Mutations in a minibinder directed at flagellar FliJ

The target was the flagellar FliJ protein.

Target sequence: MNEINPHEAVDFIFKHAQTFAIAKAKRVYLEEFRKSKKAILMQHSQESAVNAQERDAYSHPEYLQLLEGLRSAVEIEERLRWELISAQARIDVWRTQQANMRQEHRATKEILRMLADRDTRQ

Starting binder sequence: MTYHEKLIEGLEKAKNAKTNEEKIAIFQEQIRVAREALRRGEVFPAFIDFIERAVDILEAIIEDLSQ

Predicted complex (target, then binder):
């Protein structure tokens, strides 16, 4: 039985393209938003020194909550990425198998042609 | 209709196709849609490699069906 089905791999890629794009976009957004959140929280600090404002921002519950959201977004993106890489790897194996089969078919056709030519010369 | 929706529609049509000629026509349209989306920058950068790979495989499937 052919274990590799290229139709299933293409189906997986097309069906999950938007899901992966959404996951990547969310992770990228949270990475950039983290910088904005820090600046906002520094502005809300009662401290006058920048070092103290940074300590207030980094320890703020809203910042810690954002870090947990980012951790989750990275996990989801990485899982989908590896699943899609797996689909591509199966496709690559299938392509190698098809190339081998075409080479074998060409060789077989050449042998049959030579046998047919030999019979005709007789 | 977005390029993604068109590609998904093609998957459903291919499941219902009765001949290799019908399948080839559907896959050729999917390739056209995907290449146009790539050319226009409609594919999220993170997914470009996956879409390009899927196009390559559709071409290989078409070649196989043509023999």
């Amino acid at each position: 039985m052919n274990e590799i089905n290229p139709h299933e791999a293409v189906d997986f890629i097309f069906k999950h393209a938007q899901t992966f794009a959404i996951a990547k976009a969310k992770r990228v957004y949270l990475e950039e938003f983290r910088k904005s959140k820090k600046a906002i929280l520094m502005q809300h600090s009662q401290e006058s020194a920048v070092n103290a404002q940074e300590r207030d921002a980094y320890s703020h519950p809203e910042y810690l909550q954002l870090l947990e959201g980012l951790r989750s977004a990275v996990e989801i993106e990485e899982r989908l990425r590896w699943e899609l890489i797996s689909a591509q790897a199966r496709i690559d194996v299938w392509r190698t198998q098809q190339a081998n089969m075409r080479q074998e078919h060409r060789a077989t056709k050449e042998i049959l042609r030579m046998l047919a030519d030999r019979d005709t010369r007789q | 209709m977005t390029y993604h929706e068109k590609l998904i529609e093609g998957l459903e049509k291919a499941k219902n196709a009765k001949t290799n000629e019908e399948k080839i026509a559907i896959f050729q349209e999917q390739i056209r849609v995907a290449r146009e989306a790539l050319r226009r920058g409609e594919v999220f950068p993170a997914f470009i490699d996956f879409i390009e790979r899927a196009v390559d495989i559709l071409e290989a499937i078409i070649e196989d069906l043509s023999q």

All structures and binding effects described here were predicted by computation, and none was measured.

Step 1. F27Y, in helix 2 of the binder, made no appreciable difference in silico. The mutation added a hydroxyl to an aromatic ring, but neither version could be placed reliably on FliJ. The starting design remained the template, meaning the best design so far, on which each new variant was built and against which it was judged.

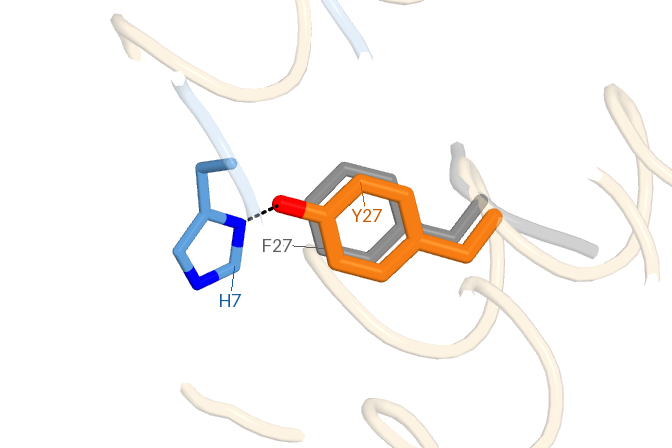
Binder mutation F27Y is shown with target H7, with the old side chain in gray, the new one in orange and the target residue in blue. Here and below, any dashes link polar atoms that lie close in one sampled model; the text follows the consensus of the predictions, so the two can differ.

Step 2. R53Y, in helix 3, performed about as well as the template in the calculation and was not kept. Exchanging a positive charge for an aromatic ring left the binding mode unresolved, so no contacts could be assigned to either residue.

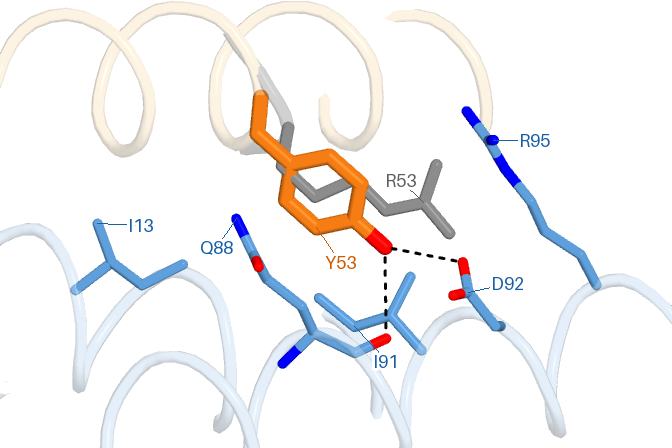
Binder mutation R53Y is shown with target I13, Q88, I91, D92 and R95.

Step 3. I61L and E63Y, made together in helix 3, underperformed in silico and were dropped. One reshaped an aliphatic side chain and the other replaced an acid with a ring. With no dependable model of the complex, the decline could not be traced to a contact or to either mutation alone.

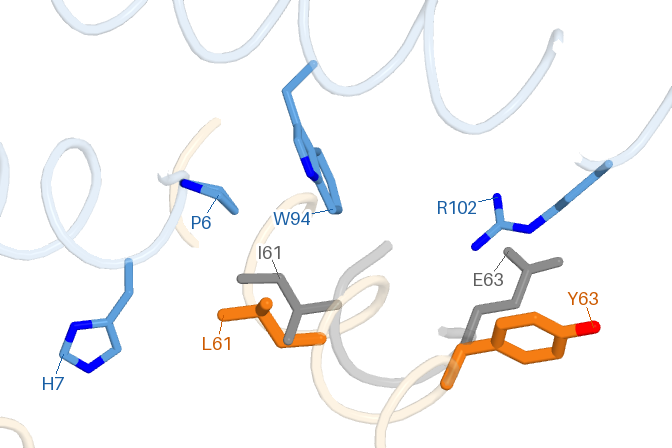
Binder mutations I61L and E63Y are shown with target P6, H7, W94 and R102.

Step 4. E63Q was disfavored by the calculation, and the template kept its glutamate. The amide preserved the approximate size of this helix 3 side chain while removing its charge. The binder's placement was uncertain before and after, so contacts offered no explanation.

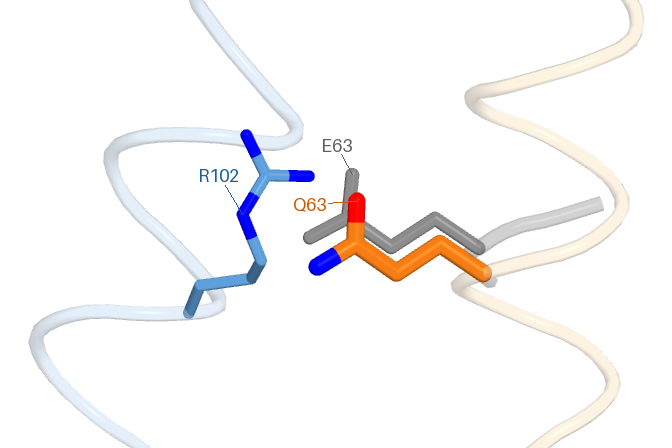
Binder mutation E63Q is shown with target R102.

Step 5. K15D, in binder helix 1, was predicted to be tolerated but brought no gain. Reversing the charge here did not settle the binder onto a defined site, and the template was unchanged.

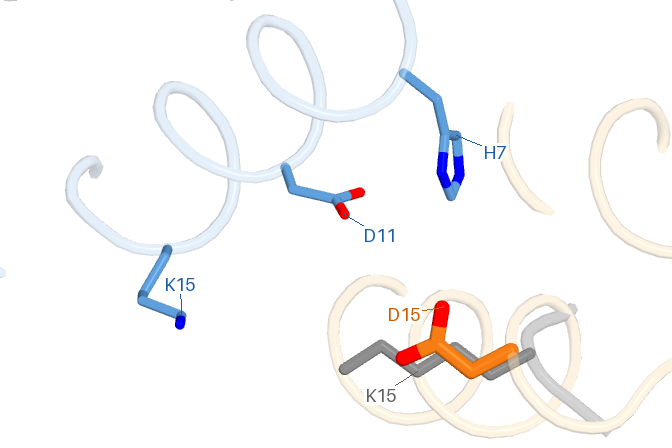
Binder mutation K15D is shown with the target's H7, D11 and K15.

Step 6. L11K left the computed standing about the same and was not adopted. This helix 1 mutation traded a hydrophobic side chain for a flexible, positively charged one, and the complex remained poorly defined.

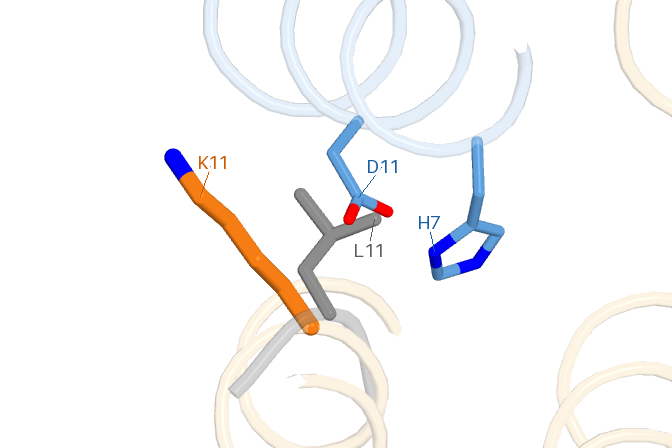
Binder mutation L11K is shown with target H7 and D11, with the old binder superimposed on the new pose.

Step 7. Q30F, in helix 2, was predicted to be damaging and was set aside. A polar amide gave way to a bulky nonpolar ring, but neither design docked convincingly enough to reveal why that was unfavorable.

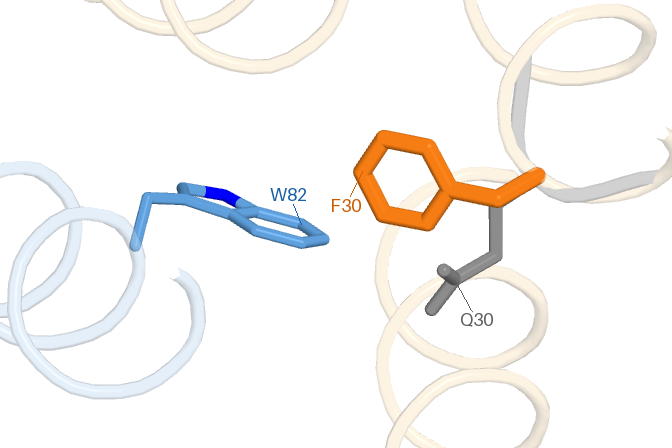
Binder mutation Q30F is shown with target W82, with the old binder superimposed on the new pose.

Step 8. F27R outperformed the template in silico. Where the phenylalanine design had lacked a reliable placement, the binder now took up a defined position, with R27 on helix 2 forming a salt bridge to target D11. Since tyrosine had made no difference here, the benefit probably came from offering a positive charge to the target's carboxylate. This variant became the template.

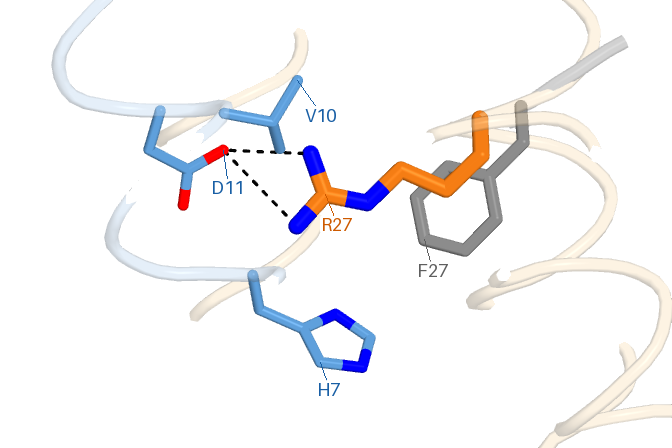
Binder mutation F27R is shown with target H7, V10 and D11.

Step 9. L11G was favored by the calculation and was carried forward. The leucine on helix 1 had rested against target D11 and K15, whereas glycine only grazed D11; elsewhere, binder L65 gained contact with target H7. Removing a hydrophobic group from between charged residues may have let the binder seat more comfortably. Lysine, also large, had not helped in step 6, although that design lacked R27.

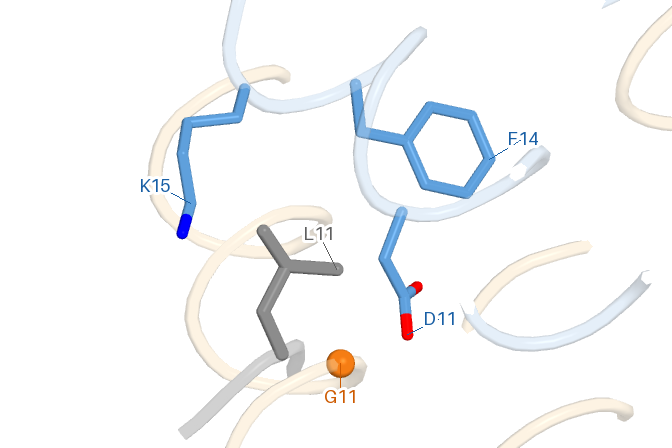
Binder mutation L11G is shown with target D11, F14 and K15.

Step 10. I51T, in helix 3, was roughly neutral in silico and was not retained. Isoleucine had packed against target F14, while threonine made no consistent contact. Binder F47 also lost its contact with target F20, and binder F50 its contact with target Q88. These losses did not account for the unchanged outcome.

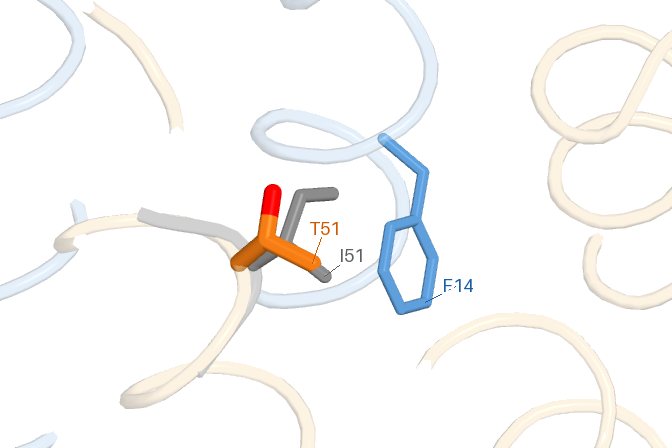
Binder mutation I51T is shown with target F14.

Step 11. E12D was predicted to be tolerated, with no advantage over the template, which stayed as it was. The helix 1 glutamate had only brushed target K15, and the shorter aspartate had no stable partner on FliJ. So marginal an interaction presumably contributed little.

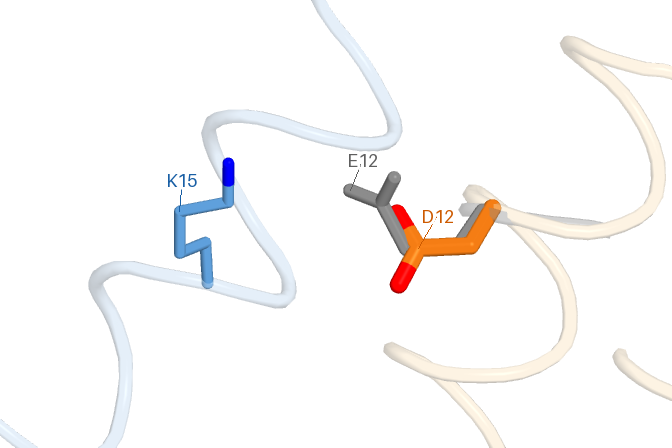
Binder mutation E12D is shown with target K15.

Step 12. A54E was predicted to be severely damaging and was discarded. The helix 3 alanine had sat against target F14, and with glutamate in its place the binder no longer had a credible docked position. The likely cause was that a snug nonpolar site, suited to a methyl group, could accommodate neither the extra length nor the charge.

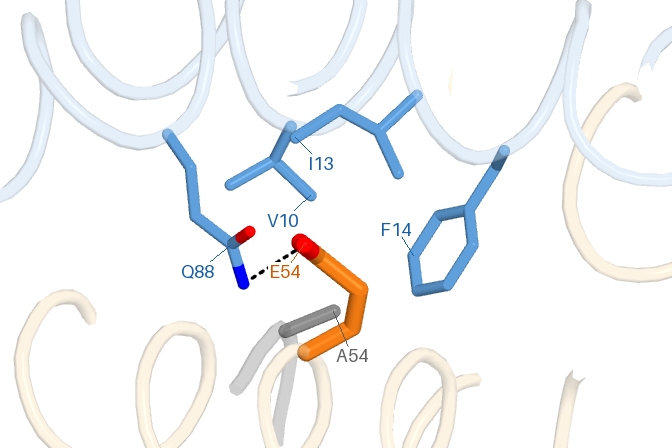
Binder mutation A54E is shown with target V10, I13, F14 and Q88.

Step 13. R27S underperformed in silico, so arginine stayed. The salt bridge to target D11 disappeared, leaving serine with only a glancing contact to target H7, and binder L65 lost its packing against that histidine. Together with the phenylalanine and tyrosine variants, this suggested that position 27 benefited from arginine's reach and charge, beyond the mere removal of a ring.

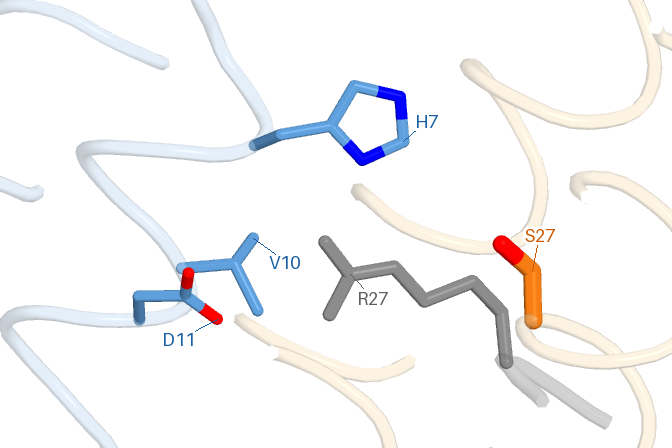
Binder mutation R27S is shown with target H7, V10 and D11.

Step 14. F44Y, in a binder loop, was neither favored nor disfavored by the calculation. Both rings lay against target A21, so the added hydroxyl apparently neither supplied nor disrupted anything important. The template kept phenylalanine.

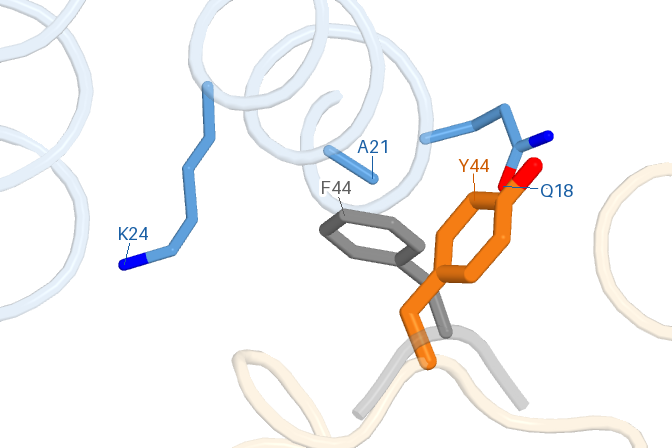
Binder mutation F44Y is shown with target Q18, A21 and K24.

Step 15. F50W and I57S, introduced together in helix 3, were predicted to be advantageous, and both entered the template. Tryptophan covered the same target residues as phenylalanine had, L84, I85 and Q88. Serine kept the isoleucine's contact with target I91 but gave up the one with V10. Farther along the helix, binder A60 gained packing against target R95 and binder I61 against target W94, while binder K15 no longer lay close to the like-charged target K15. A broader ring at one point and a smaller side chain two turns away may have adjusted how the helix lay, but neither mutation was tested alone.

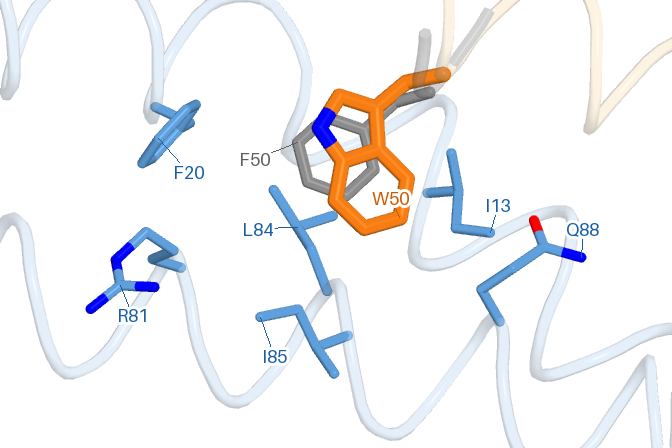
Binder mutation F50W is shown with target I13, F20, R81, L84, I85 and Q88.

Step 16. E63Y, this time by itself, came out about level with the template in silico and was not kept. Tyrosine packed against target R102, which glutamate had scarcely reached. However, binder F44 lost contact with target A21 and binder W50 with target Q88, possibly offsetting that gain. Because the template had changed since step 3, this result did not establish which mutation had caused that earlier decline.

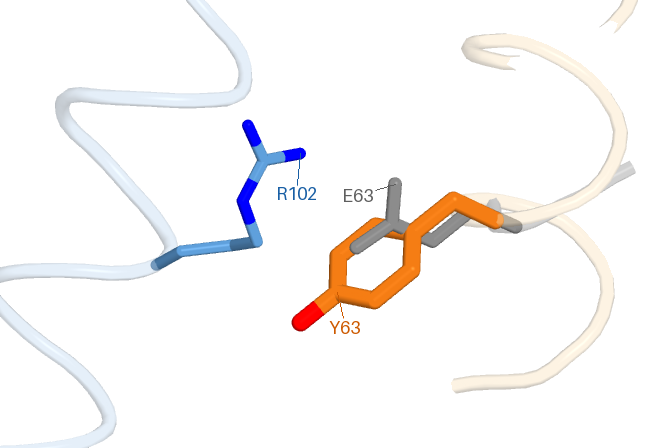
Binder mutation E63Y is shown with target R102.

Step 17. F47A outperformed the template by a wide margin in silico and was adopted. The helix 3 phenylalanine had contacted target I13, A17 and F20, whereas alanine touched only A17. New packing appeared between binder W50 and target I13, binder A46 and target A21, and binder Q30 and target F14. In exchange, binder H4 lost a hydrogen bond to target Q18, binder R53 a salt bridge to target D92, and binder W50 its contact with target Q88. The ring at position 47 had plausibly crowded the nearby tryptophan, and removing it may have let the helix fit this nonpolar patch more closely.

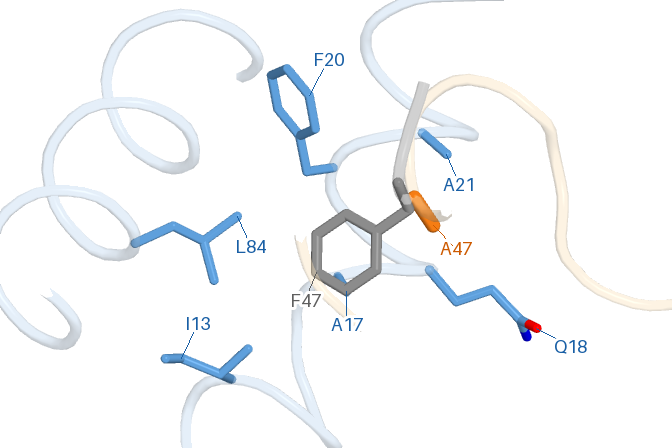
Binder mutation F47A is shown with target I13, A17, Q18, F20, A21 and L84.

The best design overall came from step 17 and carried L11G, F27R, F47A, F50W and I57S. It far outperformed the starting design in silico, and its interface was predicted with confidence.

Final binder sequence: MTYHEKLIEGGEKAKNAKTNEEKIAIRQEQIRVAREALRRGEVFPAAIDWIERAVDSLEAIIEDLSQ

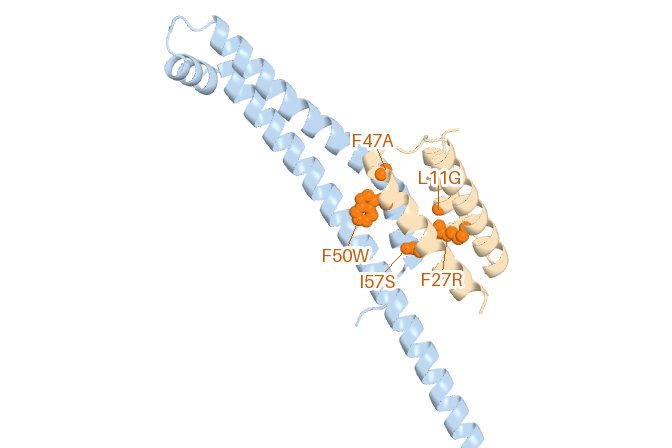
The whole final complex is shown with the target in pale blue, the binder in pale orange and the side chains that differ from the start as orange spheres.

Taken together, the predictions favored a binder that laid helix 3 along a largely nonpolar face of the FliJ helices. Binder W50 covered target I13, A17, F20, L84 and I85, while binder L7, Q30, I51, A54 and L58 surrounded target F14. Toward the end of helix 3, binder A60, I61 and D64 met target W94, and binder I61 and L65 met target H7. Several of these positions were never varied, so their roles rested on modelled contacts alone.

The preferred side chains were a long, positively charged one at position 27 to pair with target D11, a large aromatic at 50, and small residues at 11, 47 and 54, where the fit appeared to be tight. Tryptophan at 50 and serine at 57 were supported only as a pair. Positions 12, 44 and 51 tolerated the substitutions tried, as did 63 once the interface was defined. The calculations argued against a short neutral or aromatic residue at 27, bulk at 11 or beside W50 at 47, and especially a long acidic side chain at 54, facing target F14.